# Minibinder variants against a SAP domain-containing protein

The target was a SAP domain-containing protein from Pleosporomycetidae.

Target sequence: MENVAPQPEPQPGPQPDFQRLTGALQDIATEYEKLVNLPPIAESAAIMQHIQEMQRQIQQTRTDITTDRRVTEYNSIARIQNSSVRKSDTPLTALRDYTTNADIPGFPATSAHLSNMSGPALDNVLTALGLPTNGSTEEKEKELRFYIGLKDPY

Starting binder sequence: SELSLLELLEKKIRKRINELIQEAMSIYMEMFAKGLYNRRLKNLMQQLVSEFFKDNDEIIVNVKGEEYKLSKKDAKEFFKKAEKKIDEYEKSQ

This is the structural model for those sequences.
């Protein structure tokens, strides 16, 4: 894996399309339930297991997509807000962890703080944003600065 | 006979399931084209499509208003592409 992480693109995924998909998947689960309710078929236990697994996967997928949408929207707004920052001591809008939508411990409060981050501190924030942690400390700082929306002065 | 009626009812239910799998796959492919990269969803769809092909030779999908008939091989190629895109997305996050 030698690629430097490209700038992530926002994930389109309007909520109505996802609701259509989960509706169809729930309808499938409902039809499998009808098979389980037929008087003794040889496949009842396998069908019941399949229903349970499908319902579990639907719920987990719903959680995944909701969290991904929330963090993607939040971080996109944060990047836009940071794109107007011009001074090294202007407070940054912190981005959130890409898998959990939680605050990232150690996220730099200002551009000046970012410039002073150690390699391990950068690794922690980069990992929480889903970015590669290979490269020099200077390269890591540049990647983080670009990703969180800070503009190159020139 | 009672067995014959149960076999007919089972066939009707399985036919409906296959129709719904085609609808779900159509929606999934459309969302994937719009950038929905989720491994759990891909795995679930792949399992359902695998079930569909136990009794069928082609899956009919409608993506962006266009109808496509996909063979088992075509579906396998799509999910291989989907896995690659999901791998790339997870690495870039």
């Amino acid at each position: 894996m030698e690629n430097v992480a490209p700038q992530p693109e926002p994930q389109p995924g309007p909520q109505p399309d996802f609701q259509r998909l989960t509706g169809a998947l729930q309808d499938i689960a409902t039809e499998y339930e009808k098979l389980v309710n037929l008087p003794p078929i040889a496949e009842s236990a396998a069908i019941m297991q399949h229903i349970q697994e499908m319902q579990r996967q639907i719920q987990q997928t719903r959680t995944d997509i909701t969290t991904d949408r929330r963090v993607t929207e939040y971080n996109s707004i944060a990047r836009i807000q940071n794109s107007s920052v011009r001074k090294s001591d202007t407070p940054l809008t912190a981005l959130r962890d890409y898998t959990t939508n939680a605050d990232i411990p150690g996220f730099p409060a200002t551009s000046a703080h970012l410039s002073n981050m150690s390699g391990p501190a950068l690794d922690n924030v980069l990992t929480a944003l889903g970015l590669p942690t290979n490269g020099s400390t200077e390269e890591k700082e540049k990647e983080l600065r670009f990703y969180i929306g800070l503009k190159d002065p020139y | 006979s009672e067995l014959s009626l149960l076999e007919l009812l089972e066939k009707k239910i399985r036919k409906r399931i296959n129709e719904l799998i085609q609808e779900a796959m159509s929606i999934y492919m459309e969302m994937f084209a719009k950038g929905l990269y989720n491994r759990r969803l891909k795995n679930l769809m792949q399992q359902l499509v695998s079930e569909f092909f136990k009794d069928n030779d082609e899956i009919i999908v409608n993506v962006k208003g266009e109808e496509y008939k996909l063979s088992k091989k075509d579906a396998k190629e799509f999910f291989k592409k989907a896995e690659k895109k999901i791998d790339e997305y997870e690495k870039s996050q």

Every verdict on binding came from a prediction of the interface, so outcomes and structures alike were computed, not measured.

## 1. Variant R14H+R40Y

R14H+R40Y ranked far lower than the parent sequence and was dropped. In the parent, binder R14 on helix 1 lay against target L35, while binder R40 on helix 2 touched target Q60 and formed a salt bridge with target D64. Tyrosine cannot supply that positive charge, which may have mattered, but the variant could not be placed reliably on the target.

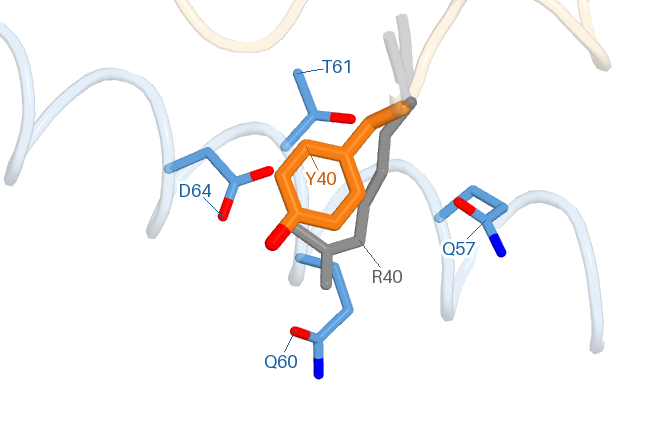
R40Y near target Q57, Q60, T61 and D64, with the old side chain gray, the new one orange and target residues blue. Here and below, any dashes link polar atoms that lie close in one sampled model; the discussion ignores those that don't recur across predictions.

## 2. Variant L20Y+M31L

L20Y+M31L was predicted to bind far more weakly, so the parent sequence stayed. On binder helix 1, L20 had rested on target D27 and I28, and binder M31 on target D17, F18 and L21. The bulk of tyrosine or the branching of leucine may have fitted poorly, though there was no dependable model to check.

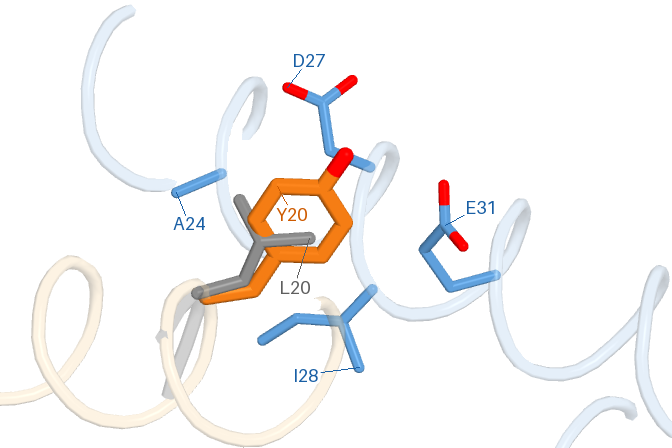
L20Y beside target A24, D27, I28 and E31.

## 3. Variant L36Y+R40L

With L36Y+R40L the ranking fell steeply, and the variant was discarded. Binder L36, in the loop after helix 1, had touched target I65. Leucine at binder position 40 removed the charge that paired with target D64, a plausible cost, but the binding mode was uncertain and the two effects could not be separated.

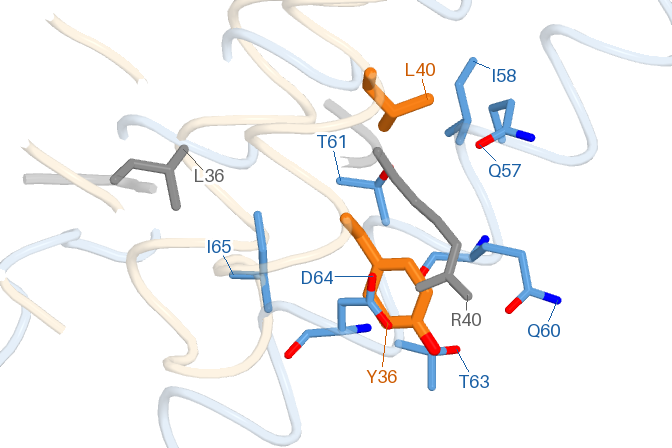
L36Y and R40L with target residues including Q60, T61, D64 and I65.

## 4. Variant Y28K+L41M

Y28K+L41M ranked far below the parent sequence, which was kept. Binder Y28 on helix 1 had only grazed target L21, whereas binder L41 on helix 2 sat against target L21 and T61. No reliable arrangement emerged; a new charge or an altered shape near target L21 could have disturbed the hydrophobic packing.

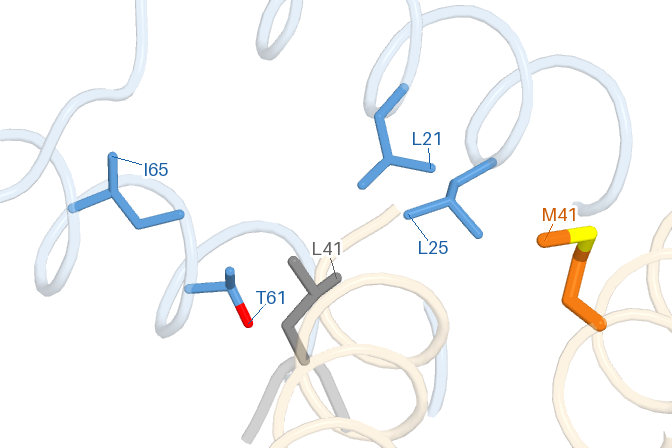
L41M among target L21, L25, T61 and I65.

## 5. Variant M31R+K34L+L41Y

Much weaker binding was predicted for M31R+K34L+L41Y, and it was set aside. The substitutions put a charge where binder M31 had met target F18 and L21, removed the helix 1 lysine that paired with target D17, and enlarged the side chain facing target L21 and T61. Any of these could have hurt, and the complex was too uncertain to show which.

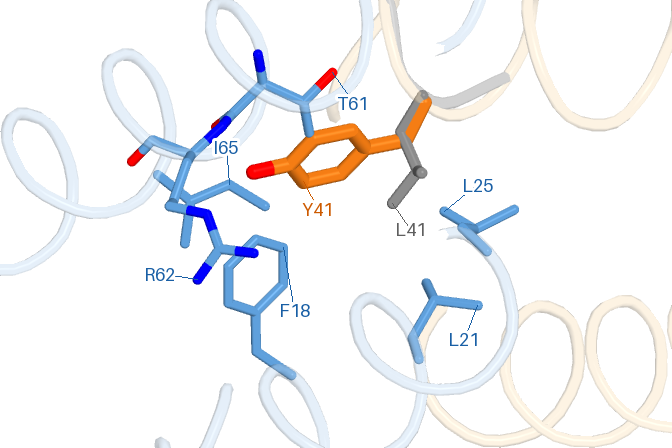
L41Y with target F18, L21, L25, T61, R62 and I65.

## 6. Variant R16F+I27H+N38L

R16F+I27H+N38L ranked much lower and was not retained. On binder helix 1, R16 had leaned on target E31, and binder I27 on target R20 and L21. In the loop, binder N38 had hydrogen-bonded to target D64. No trustworthy placement was found, perhaps because two acidic target residues lost polar partners and target L21 lost a hydrophobic one.

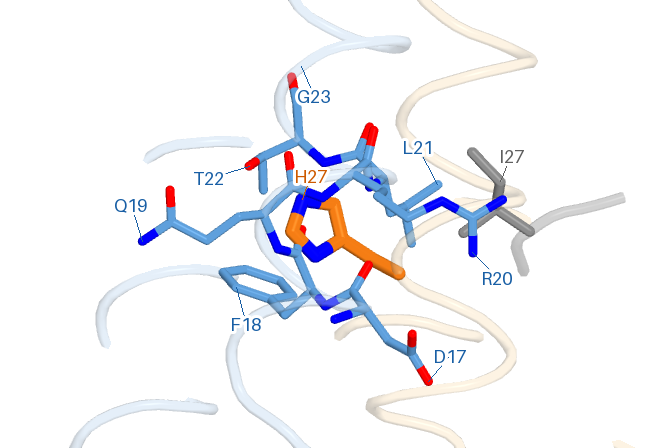
I27H beside the target stretch from D17 to G23, including R20 and L21.

## 7. Variant I13L+E51A+K91Y

I13L+E51A+K91Y fell far down the ranking, leaving the parent sequence in place. Binder I13 on helix 1 had nestled among target E31, K34, L35 and L38. Binder E51 on helix 2 had only brushed target Y32, and binder K91 on helix 3 had no consistent contact. That made the shape change at position 13 a reasonable suspect, although no reliable complex was available to confirm it.

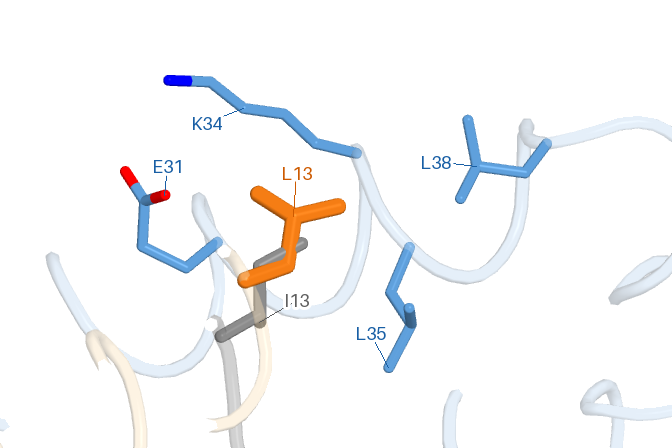
I13L among target E31, K34, L35 and L38.

## 8. Variant L9E+K34S+F78Y

L9E+K34S+F78Y ranked higher and became the parent sequence. On binder helix 1, E9 lay against target L38 as leucine had, while binder S34 gave up the salt bridge to target D17 without finding a regular partner. Binder position 78, on helix 3, made no lasting contact with either ring. The contacts did not explain the gain, but suggested that this salt bridge was dispensable.

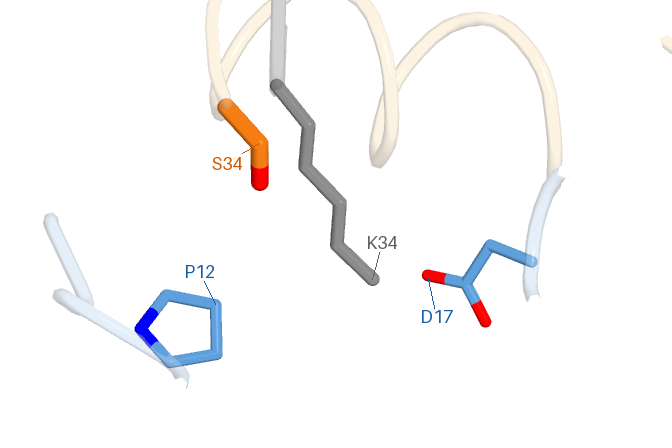
K34S near target P12 and D17.

## 9. Variant R16K+Y78W+K81Q

R16K+Y78W+K81Q was predicted to bind more weakly than the new parent sequence and was dropped. Binder K16 kept arginine's contact with target E31. On helix 3, binder W78 just reached target V4, and binder Q81 lost lysine's faint contact with target E2 and N3. Elsewhere, binder E10 came off target L38 and binder L44 off target Q57, so the cost may have been indirect.

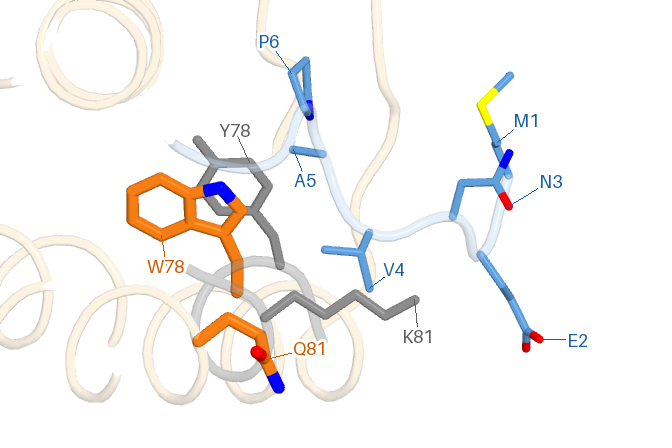
Y78W and K81Q beside target residues M1 to P6.

## 10. Variant L6M+K81Y

L6M+K81Y ranked lower, and the parent sequence stood. Binder M6 on helix 1 covered target P39 and P40 as leucine had, while binder Y81 lost the glancing contact with target E2 and N3. The binder shifted: its L36 gained target I65, its L41 lost that residue, and its L44 left target Q57 and T61. Looser packing along helix 2 may account for the decline.

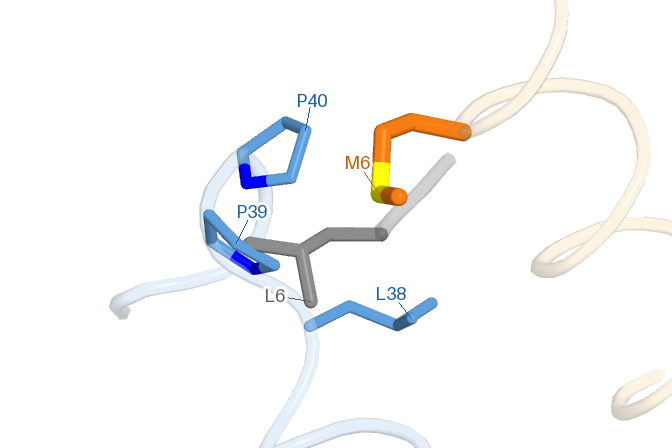
L6M against target L38, P39 and P40.

## 11. Variant I21Y+M31W

Predicted binding was far weaker for I21Y+M31W, which was discarded. Binder I21 on helix 1 had skimmed target I28; tyrosine settled against it and hydrogen-bonded to target Y32. Binder W31 added target P16 and D17 to methionine's contacts with target F18 and L21. However, the binder moved, and its E10, R40 and L44 lost packing against target L38, D64 and L25, respectively. The large rings seem to have gained local contacts at the expense of the overall fit.

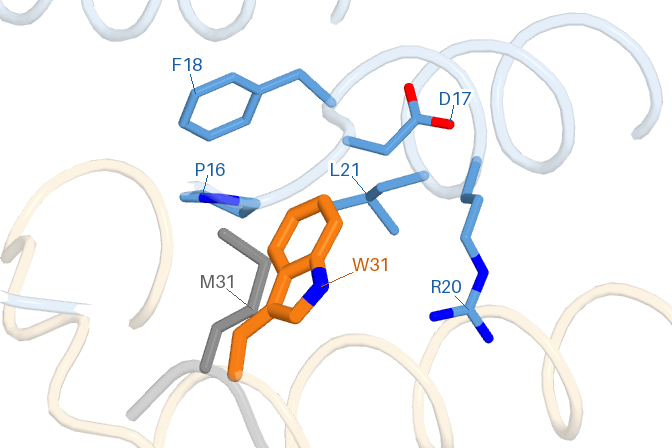
M31W with target P16, D17, F18, R20 and L21.

## 12. Variant R40M+L41F

R40M+L41F ranked below the parent sequence and was not kept. Binder M40 still touched target D64 but could not form the salt bridge. Binder F41 kept target L21 and I65, gained target F18 and L25, and lost target T61. Binder L36 also reached target F18, while binder L44 left target Q57. The added hydrophobic contact apparently did not make up for these losses.

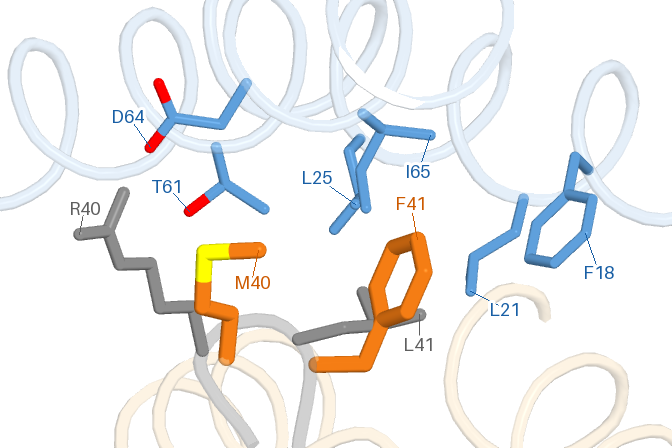
R40M and L41F with target F18, L21, L25, T61, D64 and I65.

## 13. Variant M31A+L36Y

M31A+L36Y was predicted to bind more tightly and was carried forward as the parent sequence. Binder A31 sat against target P16 and F18, where methionine had met target F18 and L21. Binder L36 had lacked a stable contact in the parent, but Y36 lay against target F18, I65 and D68 and hydrogen-bonded to that aspartate. Binder E23 gained a salt bridge with target R20 and binder N38 a hydrogen bond to target D64, although binder L41 lost target L21.

Tyrosine plausibly suited this mixed patch, offering a ring to the hydrophobic residues and a hydroxyl to the acid. Yet L36Y had also been part of variant 3, which ranked far lower. It may have needed binder R40 intact or room freed by alanine; neither substitution was tested alone.

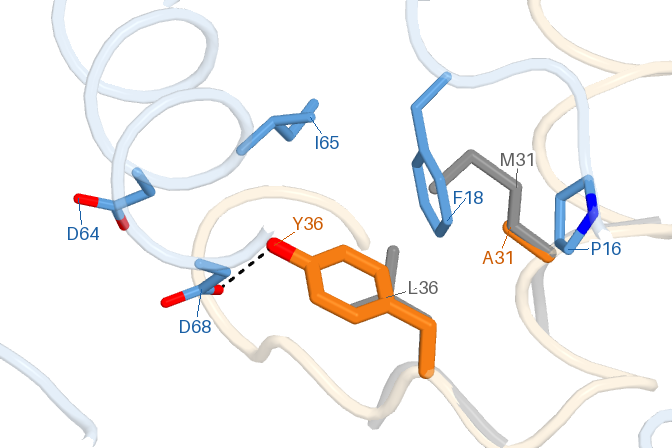
M31A and L36Y with target P16, F18, D64, I65 and D68.

## 14. Variant L6V+M45R+E51S

L6V+M45R+E51S ranked far lower than the new parent sequence and was dropped. Binder V6 touched target L38 and P40 in place of P39 and P40. On helix 2, binder R45 lost methionine's marginal contact with target L25, and binder S51 hydrogen-bonded to target Y32 instead of H50. Binder Y36 and Y78 gained contacts, but binder M29, A31 and A33 lost their holds on target P6, F18 and Q11, respectively. These scattered losses may together explain the fall.

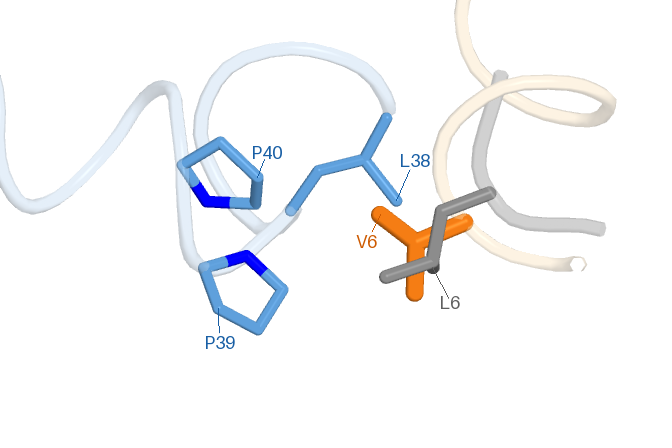
L6V next to target L38, P39 and P40.

## 15. Variant L20E+Y28F+K85D

L20E+Y28F+K85D ranked about level with the parent sequence, which was retained. Binder E20 kept leucine's contacts with target D27 and I28 but brought a like charge close to the aspartate. Binder F28 grazed target L21 as tyrosine had, and binder D85 on helix 3 lost a light contact with target P8, E9 and P10. Among other changes, binder N38 gained a hydrogen bond to target D68, while binder M29, A31 and F32 lost packing. Gains and losses may have cancelled.

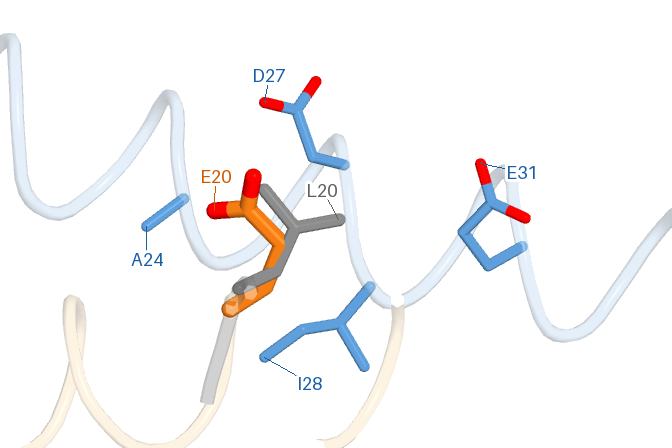
L20E beside target A24, D27, I28 and E31.

## 16. Variant L41M+Y78F

Weaker binding was predicted for L41M+Y78F, so neither substitution was kept. Binder M41 held target T61 and traded target I65 for L21 and L25. Binder F78 lost the contact that tyrosine had made with target P8, and binder M29, A31 and A33 lost those with target P6, F18 and Q11. A looser hold on the target's N-terminal region was a possible cause.

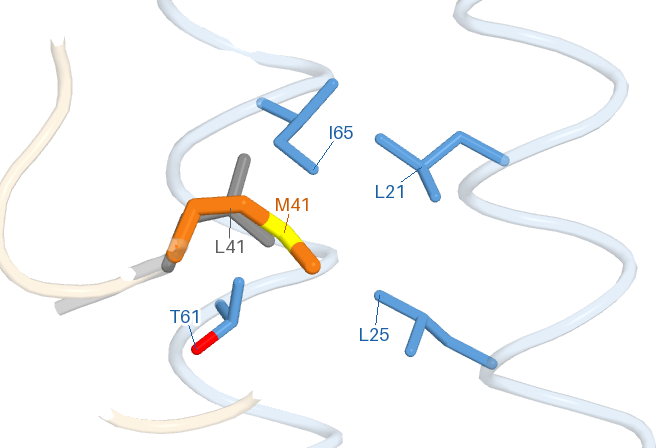
L41M surrounded by target L21, L25, T61 and I65.

## 17. Variant E10A+R40A+N62I

E10A+R40A+N62I ranked lower and was set aside. Binder E10 on helix 1 had rested on target L35 and L38, which alanine scarcely reached. Binder A40 only brushed target T61 and D64, losing arginine's salt bridge to the latter and its contact with target Q60. Binder position 62, on strand 1, had no regular contact before or after. Binder E23 and N38 also lost their polar links to target R20 and D64. Shortening two interface side chains was the likeliest explanation.

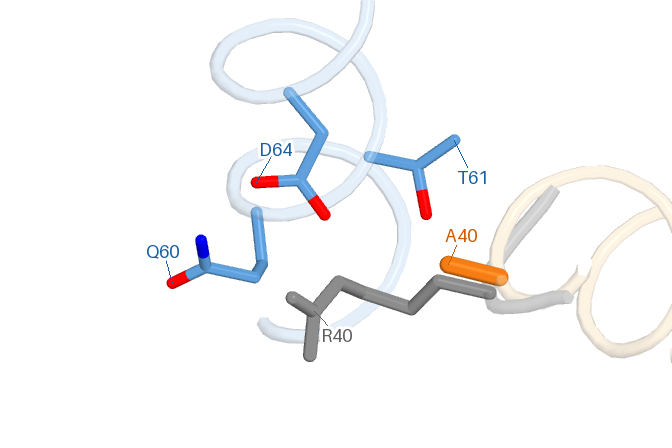
R40A facing target Q60, T61 and D64.

## The final design and what the target wants

The best design was variant 13, which carried L9E+M31A+K34S+L36Y+F78Y and ranked far higher than the start.

Final binder sequence: SELSLLELEEKKIRKRINELIQEAMSIYMEAFASGYYNRRLKNLMQQLVSEFFKDNDEIIVNVKGEEYKLSKKDAKEYFKKAEKKIDEYEKSQ

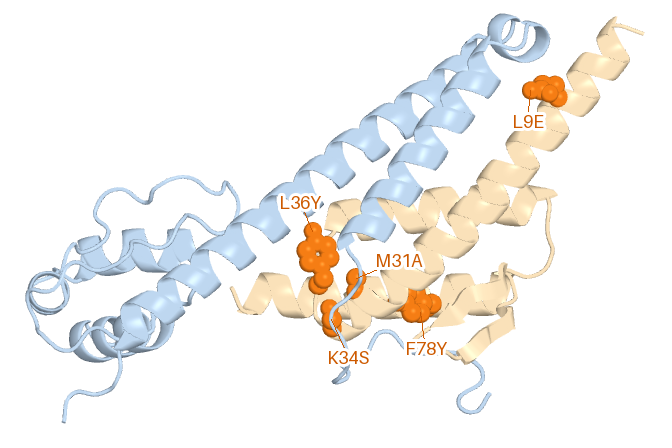
The whole final complex, with the target pale blue, the binder pale orange and side chains that differ from the start as orange spheres.

The predictions favored a binder whose helices presented medium-sized aliphatic side chains. On helix 1, binder L6, I13, I17, L20 and I27 followed the target from P40 back to R20. On helix 2, binder L41, L44 and L48 covered target residues including L25, I28, M54, T61 and I65. Binder M29, F32, Y68 and Y78 offered nonpolar surfaces to the target's N-terminal prolines P6 and P8.

Around target D64 and D68, the predictions favored positive charge and hydrogen-bond donors: arginine at binder position 40, asparagine at 38 and tyrosine at 36, the last together with a small alanine at 31 beside target F18. Binder glutamates E23 and E51 complemented target R20 and H50.

The predictions argued against replacing binder R40, exchanging binder L41 for methionine or an aromatic residue, and putting leucine, arginine or tryptophan at binder position 31. Every such variant ranked lower, although each carried other substitutions, so these were patterns and not isolated effects. Larger side chains that added local contacts were disfavored when packing or charge pairing was lost elsewhere.